Mutations in a minibinder against a Paenibacillus acetyltransferase

The target was a Paenibacillus acetyltransferase (GNAT) domain-containing protein: MIKEIHLHDPELFEQVWNMQQQAYGIEALLIGFHEIPPLLETKDELMQVQEHFYGWYTDSNELAGVISYEREAPHLLQICRVMVRPDHFRKGIGRALMQYVLSMKDVHTFTICTGLKNTPAITLYEQLGFHYVRDDEVAPGVVLRTLSKTQPLTT

The starting design was a 69-residue minibinder: GYTPRINVFLVDRETGRIVLVRIARNEEEIRRIVRNAARSGVRPGDYTLTILAPSEPLLERVPVRIRRR

Folding the sequences together gives this model.
Amino acid sequence: MIKEIHLHDPELFEQVWNMQQQAYGIEALLIGFHEIPPLLETKDELMQVQEHFYGWYTDSNELAGVISYEREAPHLLQICRVMVRPDHFRKGIGRALMQYVLSMKDVHTFTICTGLKNTPAITLYEQLGFHYVRDDEVAPGVVLRTLSKTQPLTT
Amino acid sequence: GYTPRINVFLVDRETGRIVLVRIARNEEEIRRIVRNAARSGVRPGDYTLTILAPSEPLLERVPVRIRRR
């Protein structure tokens, strides 16, 4: 079950914070470096983001995955975070969260940004209809890839 | 109504490591990030401020020096 969550709830905030450390910590090990944006963020910074958060809940009402997005323009949606609890990997939770956001109406363009070496994430996004936009080297050896998916705005 | 999402990276010039990542909405916030970097735990020294924006210029790299406050 996917539902909106609000980080001003202290219990939910701690769950999201812990999930962020665990999920992106594993990603850092897979790509071979730890200096990635979600792991350089502080608790205070996470509390202050202007993003909308949605949680994937198990049948036992446990939060197992989180997605966040921000509207950059009226019909442009930036997907900011996609994270899954490590003990729930390989259950399609990341795909389900993405599909939930991609089903939102009144969106012409979805964008997402990830490390170039995050091949599993890039593969998932391409399977969901995202295509390459650009690569940006933000530090020596650290390249971020931007991908987008467009759809017609219909009445 | 909608504000840009600007990614700001502070990169140690000697090591090449990213030591700070922030989201800014305008130039004033970028300047504040640099002014406050020492309080955020960034040691004094020479850095590259990498600015990745949704509009032109899309990517800028600016040398900056962080001083003790």
């Amino acid at each position: 079950m996917i539902k909106e969550i609000h980080l001003h709830d202290p219990e939910l905030f701690e769950q999201v914070w812990n999930m962020q450390q665990q999920a992106y910590g594993i990603e850092a090990l897979l790509i071979g470096f730890h200096e990635i944006p979600p792991l350089l963020e502080t608790k205070d910074e996470l509390m202050q983001v202007q993003e909308h958060f949605y949680g994937w809940y198990t049948d036992s009402n446990e939060l197992a995955g989180v997605i966040s997005y921000e509207r950059e323009a009226p019909h442009l949606l930036q997907i900011c975070r996609v994270m899954v609890r490590p003990d729930h990997f390989r259950k399609g939770i990341g795909r389900a969260l993405m599909q939930y956001v991609l089903s939102m109406k009144d969106v012409h363009t979805f964008t997402i940004c990830t490390g170039l070496k995050n091949t599993p994430a890039i593969t998932l996004y391409e399977q969901l209809g995202f295509h390459y936009v650009r690569d940006d080297e933000v530090a020596p050896g650290v390249v971020l890839r931007t991908l987008s998916k467009t759809q017609p705005l219909t009445t | 109504g909608y504000t840009p999402r600007i990614n700001v990276f502070l990169v140690d010039r000697e090591t090449g490591r990213i030591v700070l990542v922030r989201i800014a909405r305008n130039e004033e916030e970028i300047r504040r990030i640099v002014r406050n970097a020492a309080r955020s735990g960034v040691r004094p020294g020479d850095y590259t401020l990498t600015i990745l924006a949704p509009s032109e210029p899309l990517l800028e790299r600016v040398p900056v020096r962080i001083r003790r406050r």

The site spanned target strands and neighbouring helices and loops. It combined nonpolar residues, including P37, L40, V138 and L144, with many acidic ones, including E35, E45, E51, E70 and D136. All structures and binding outcomes here were computed, not measured. Each round began from the best design so far, the current lead.

Round 1 tested Y2D/F9I. Binder loop residue Y2 lay against target residues R71 to P74, and strand residue F9 against target V138 and L144. Predicted binding was much weaker, with no reliable docking. Losing aromatic surface or placing an acid near target E72 may have contributed.

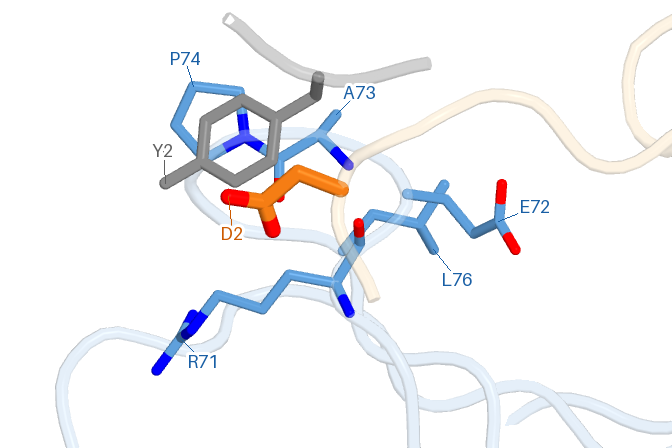
Y2D overlaid on the earlier pose near target R71, E72, A73, P74 and L76, with the old side chain gray, the new orange and target residues blue. Throughout, dashed lines are the polar contacts of just the one model drawn; the text follows the consensus of the predictions, so the two can differ.

In round 2, G16I/L52V/L59A shortened binder L52, which rested on target D136, and changed two residues that only grazed the target. The combination was predicted to be strongly deleterious. The binder could not be placed with confidence, leaving the cause unresolved.

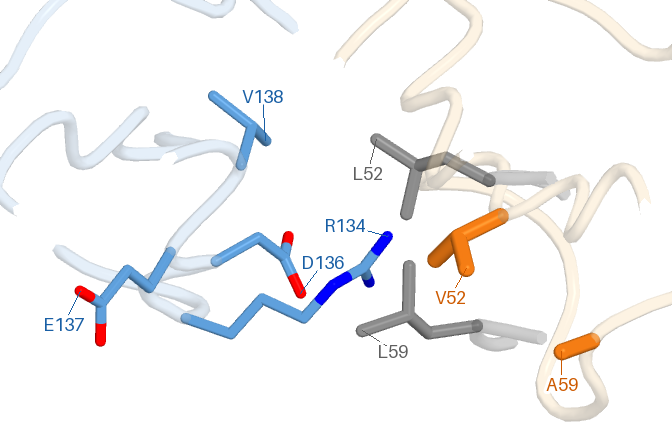
L52V/L59A beside target R134, D136, E137 and V138.

Round 3, R17G/L59Y, altered the binder's salt-bridge partner for target E35 and the peripheral L59. Predicted binding weakened. The tyrosine hydrogen-bonded to the target E137 backbone, but binder R61 lost its bond there and the glycine made no lasting contact, suggesting a poor exchange.

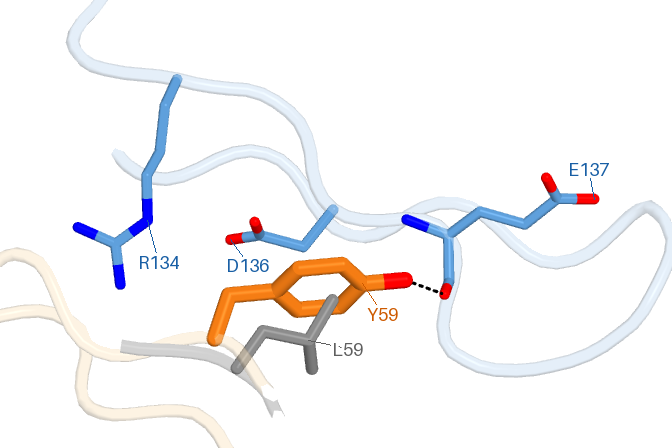
L59Y with target R134, D136 and E137.

Round 4 introduced T3A/V21A. Binder T3 brushed target E72 from a loop, while strand residue V21 touched target P37 and L40. Predicted binding was stronger, and the pair was kept. Binder A21 retained only the P37 contact, but binder R5, F9 and S55 gained contacts with target Q78, P37 and E72, respectively. Smaller side chains perhaps allowed closer seating.

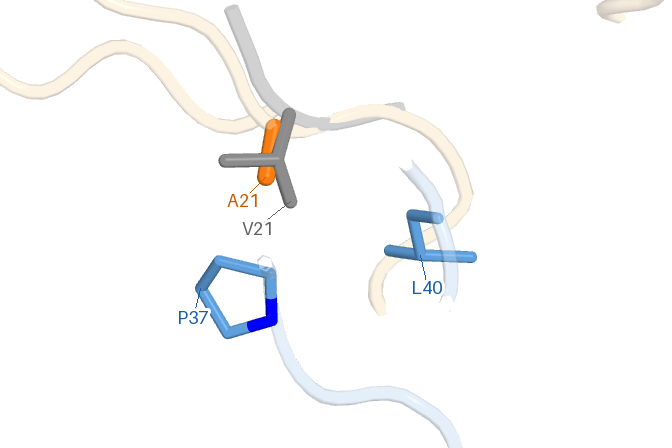
V21A beside target P37 and L40.

Round 5 applied R25N/S55F to binder loops, where R25 formed a salt bridge with target E70 and S55 a hydrogen bond with target E72. The pair was predicted to be deleterious. Both interactions disappeared, and the phenylalanine's contacts with target T111, V133 and T146 apparently did not compensate.

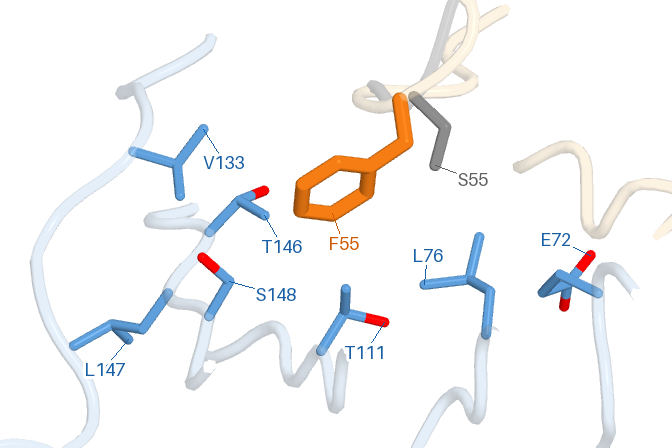
S55F among target E72, L76, T111, V133, T146, L147 and S148.

F9I/V19L followed in round 6. Binder F9 now sat against target P37, V138 and L144, whereas V19 skimmed target L40. Predicted binding fell sharply, and no dependable pose emerged. Isoleucine may have covered the nonpolar patch less well than a ring, although its effect was not isolated.

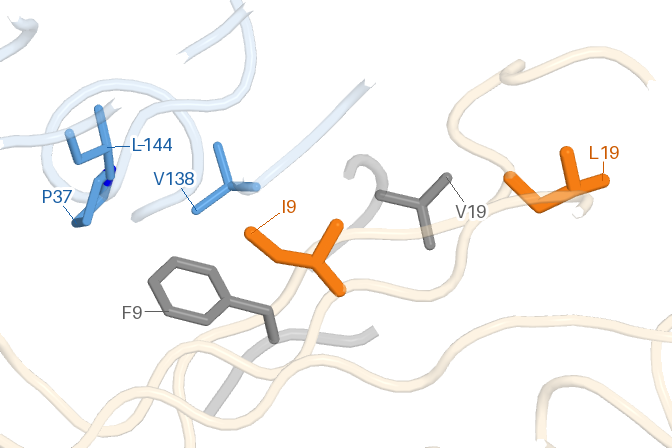
F9I/V19L with target P37, V138 and L144.

Round 7, Y2W/L52R, changed the binder residues facing target R71 to P74 and target D136. Predicted binding was weaker. The arginine formed a salt bridge with D136 but approached the like-charged target R134. The pose shifted, and the tryptophan lay in another patch, around target P37 and C113. These contacts seemingly did not make up for the original arrangement.

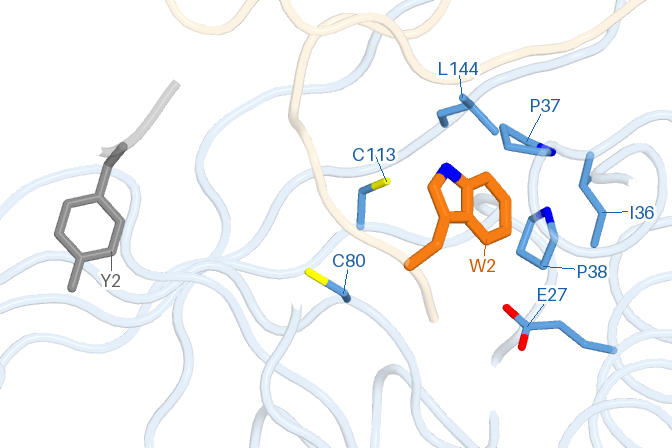
Y2W, with the old binder overlaid on the new pose, near target E27, I36, P37, P38, C80, C113 and L144.

Round 8 made the strand mutations T50S/P57G/R61K. Binder T50 and R61 hydrogen-bonded to the target backbone at V138 and E137, respectively, and P57 touched target R134. Predicted to be beneficial, the set entered the current lead. Both bonds survived, the G57 backbone bonded to R134, and binder I18 and A21 gained nonpolar contacts. Removing proline may have freed the strand to fit better, though no mutation could be credited alone.

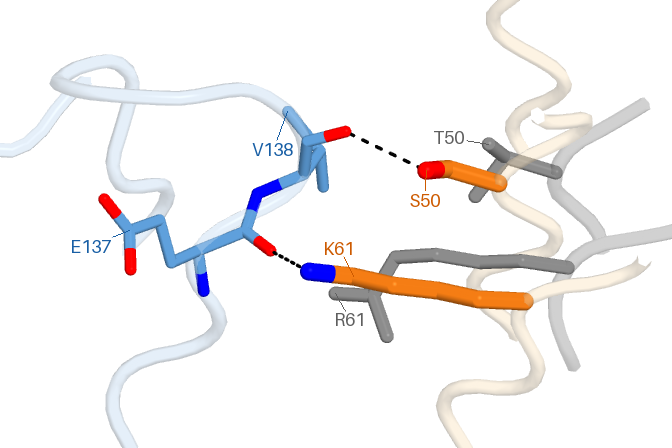
T50S/R61K beside target E137 and V138.

In round 9, A38P/I51L changed a helix residue and a strand residue of the binder, neither in sustained contact with the target. Predicted binding strengthened, and both were carried forward. Neither new residue engaged the target, so contacts did not explain the gain, which came despite proline's tendency to disrupt helices.

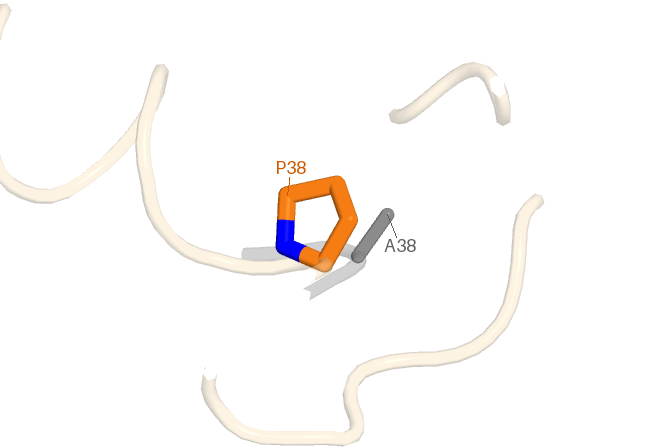
A38P, with no target residue near enough to draw.

Round 10 tested R22H/L58I/K61Y. Binder R22 paired with target E45 and bonded to the target L40 backbone, L58 grazed target R134, and K61 bonded to target E137. Much weaker binding was predicted. Histidine offered E45 a hydrogen bond in place of the salt bridge. This plausibly mattered, since the tyrosine preserved the E137 bond and the isoleucine added a backbone bond to target D136.

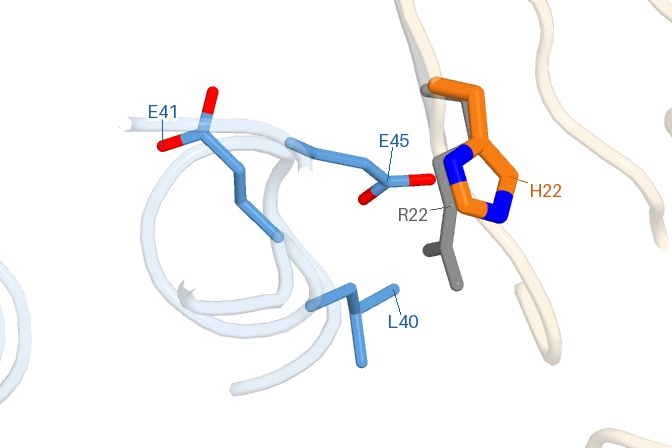
R22H near target L40, E41 and E45.

Round 11, R5V/R17M, replaced two binder loop arginines: R5 formed salt bridges with target E51 and E70, and R17 with target E35. The predicted effect was strongly deleterious. Valine retained a backbone bond to target E72, but these bridges vanished, suggesting that charge pairing mattered on this acidic surface.

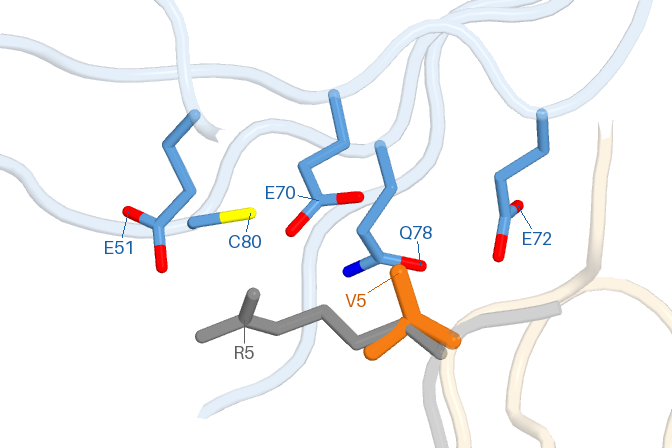
R5V with target E51, E70, E72, Q78 and C80.

In round 12, A3T/A21V restored two starting residues, where binder A3 brushed target E72 and A21 met target I36 and P37. Predicted binding became much weaker. Valine regained target L40, but binder R22 lost its bond to that residue's backbone and binder I23 lost target P37. This supported the idea that extra bulk hindered seating.

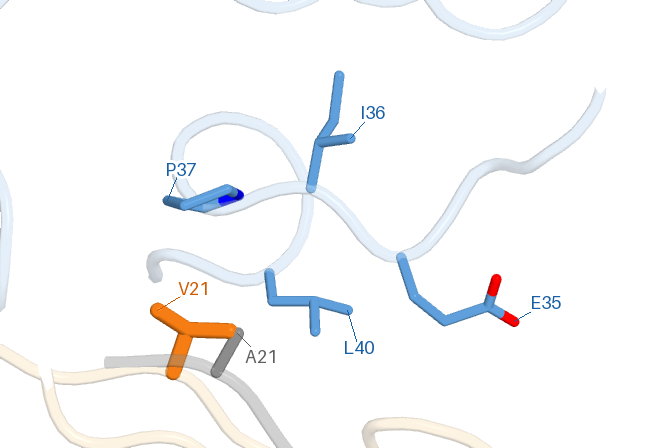
A21V beside target E35, I36, P37 and L40.

Round 13 brought R17A/L52H. Binder R17 paired with target E35, while L52 now lay across target D136, V138 and L144. The mutations were predicted to be markedly deleterious. Histidine kept those neighbours and hydrogen-bonded to D136, but alanine lost E35. The missing bridge, or polarity beside nonpolar residues, could have been responsible.

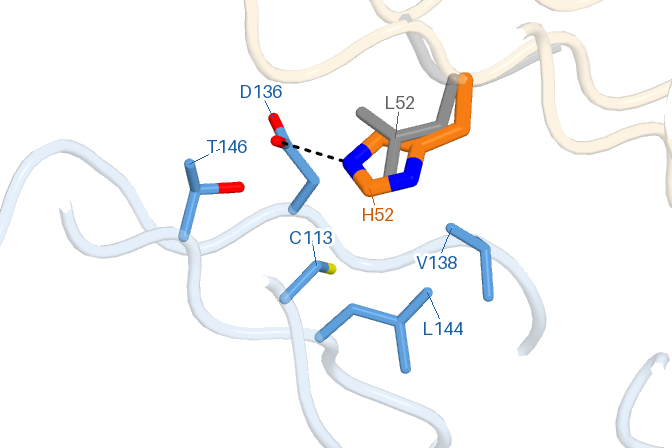
L52H among target C113, D136, V138, L144 and T146.

Round 14, R5H/N7V/P54N, altered the binder's salt-bridging R5, along with N7, which skimmed target P37, and P54, which rested on target C113 and T146. Predicted binding dropped steeply. Without a trustworthy pose, the loss could not be traced to particular contacts.

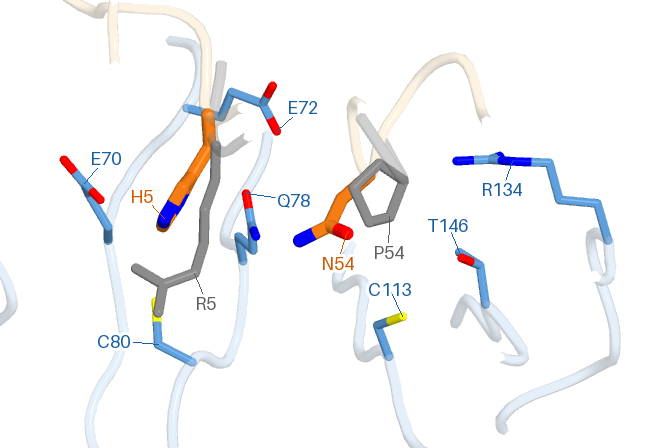
R5H/P54N with target E70, E72, Q78, C80, C113, R134 and T146.

Round 15 introduced Y2V/P54S, at binder loop positions touching target R71 to P74 and target C113 and T146, respectively. Binding was predicted to be far weaker. Serine kept the proline's partners and bonded to target Q78, whereas valine reached only target E72, making the missing ring the likelier cause.

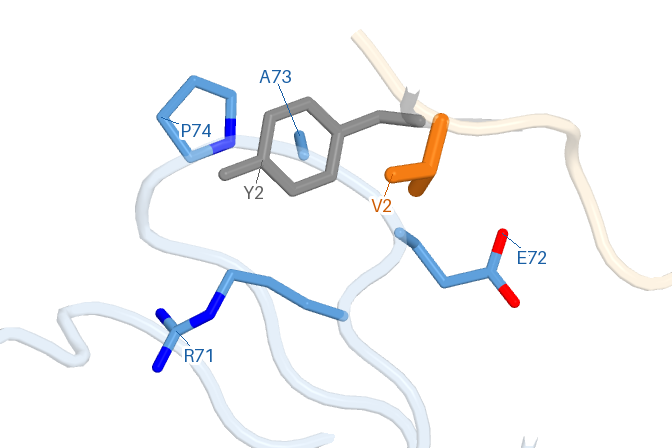
Y2V beside target R71, E72, A73 and P74.

In round 16, I23V/R69Q changed binder I23, which leaned on target P37, and the terminal R69, which had no persistent target partner. The pair was predicted to be neutral and was not retained. Valine only grazed P37 and glutamine stayed unengaged, suggesting some tolerance at both positions.

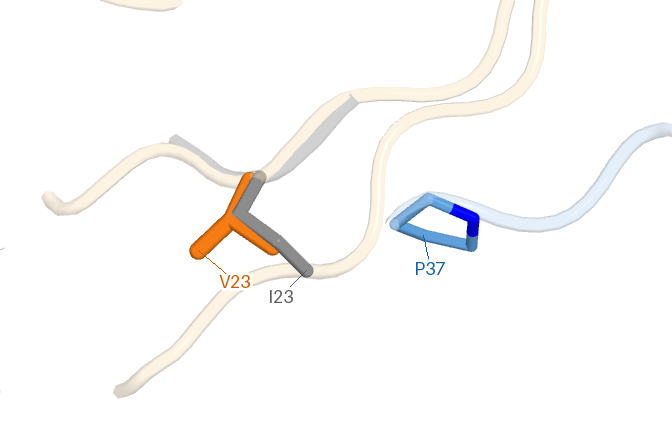
I23V next to target P37.

Round 17 tested F9I/I18Y. Binder F9 covered target P37, V138 and L144, and loop residue I18 met target F33, E35, A139 and V142. Predicted binding was much weaker, and the binder's placement was uncertain. Tyrosine may have crowded its site, but every variant containing F9I had fared similarly.

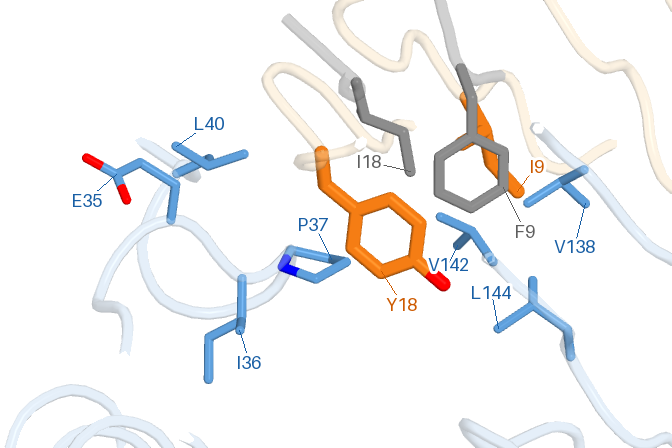
F9I/I18Y among target E35, I36, P37, L40, V138, V142 and L144.

Round 18, F9D/L58I, changed binder F9 on that same patch and L58 at the edge of target R134. This was predicted to be strongly deleterious, again without a reliable pose. Burying an acid among nonpolar residues was probably costly, although loss of the ring was common to all F9 variants.

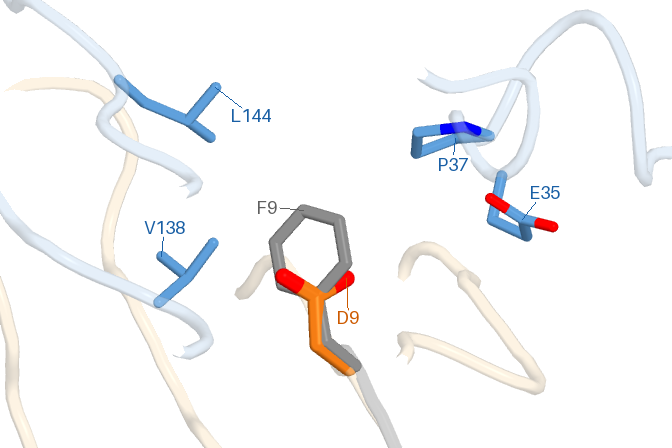
F9D overlaid on the earlier pose near target E35, P37, V138 and L144.

The best design emerged from round 9 and carried T3A/V21A/A38P/T50S/I51L/P57G/R61K. Its modelled interface was confident, and its predicted binding was far stronger than at the start: GYAPRINVFLVDRETGRIVLARIARNEEEIRRIVRNAPRSGVRPGDYTLSLLAPSEGLLEKVPVRIRRR

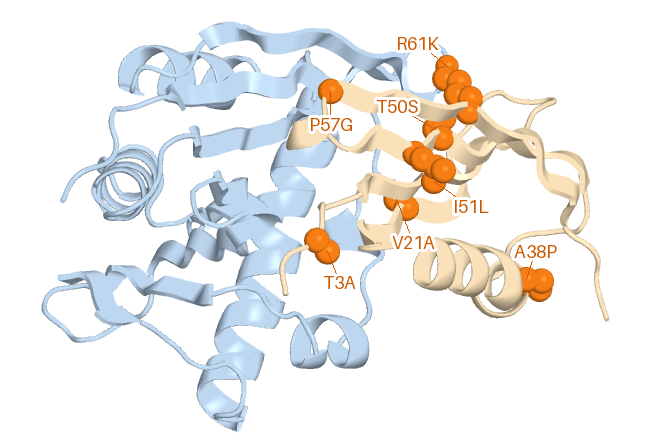
The final complex, with the target pale blue, the binder pale orange and side chains differing from the start as orange spheres.

Overall, the predictions favored a nonpolar centre supported by positive charges. Binder F9, I18 and L52 covered the target surface around P37, V138, V142 and L144, while aromatic Y2 lay along target R71 to P74. Arginines at binder positions 5, 17, 22 and 25 paired with target glutamates, and polar side chains at 50 and 61 bonded to the target backbone. Small residues at binder positions 3, 21 and 57 accompanied gains.

The predictions disfavored removing the binder's rings at 2 and 9 or those arginines, adding bulk at 3, 21 or 55, and making 52 shorter or polar. Because mutations always came in groups, each positional preference remained an inference.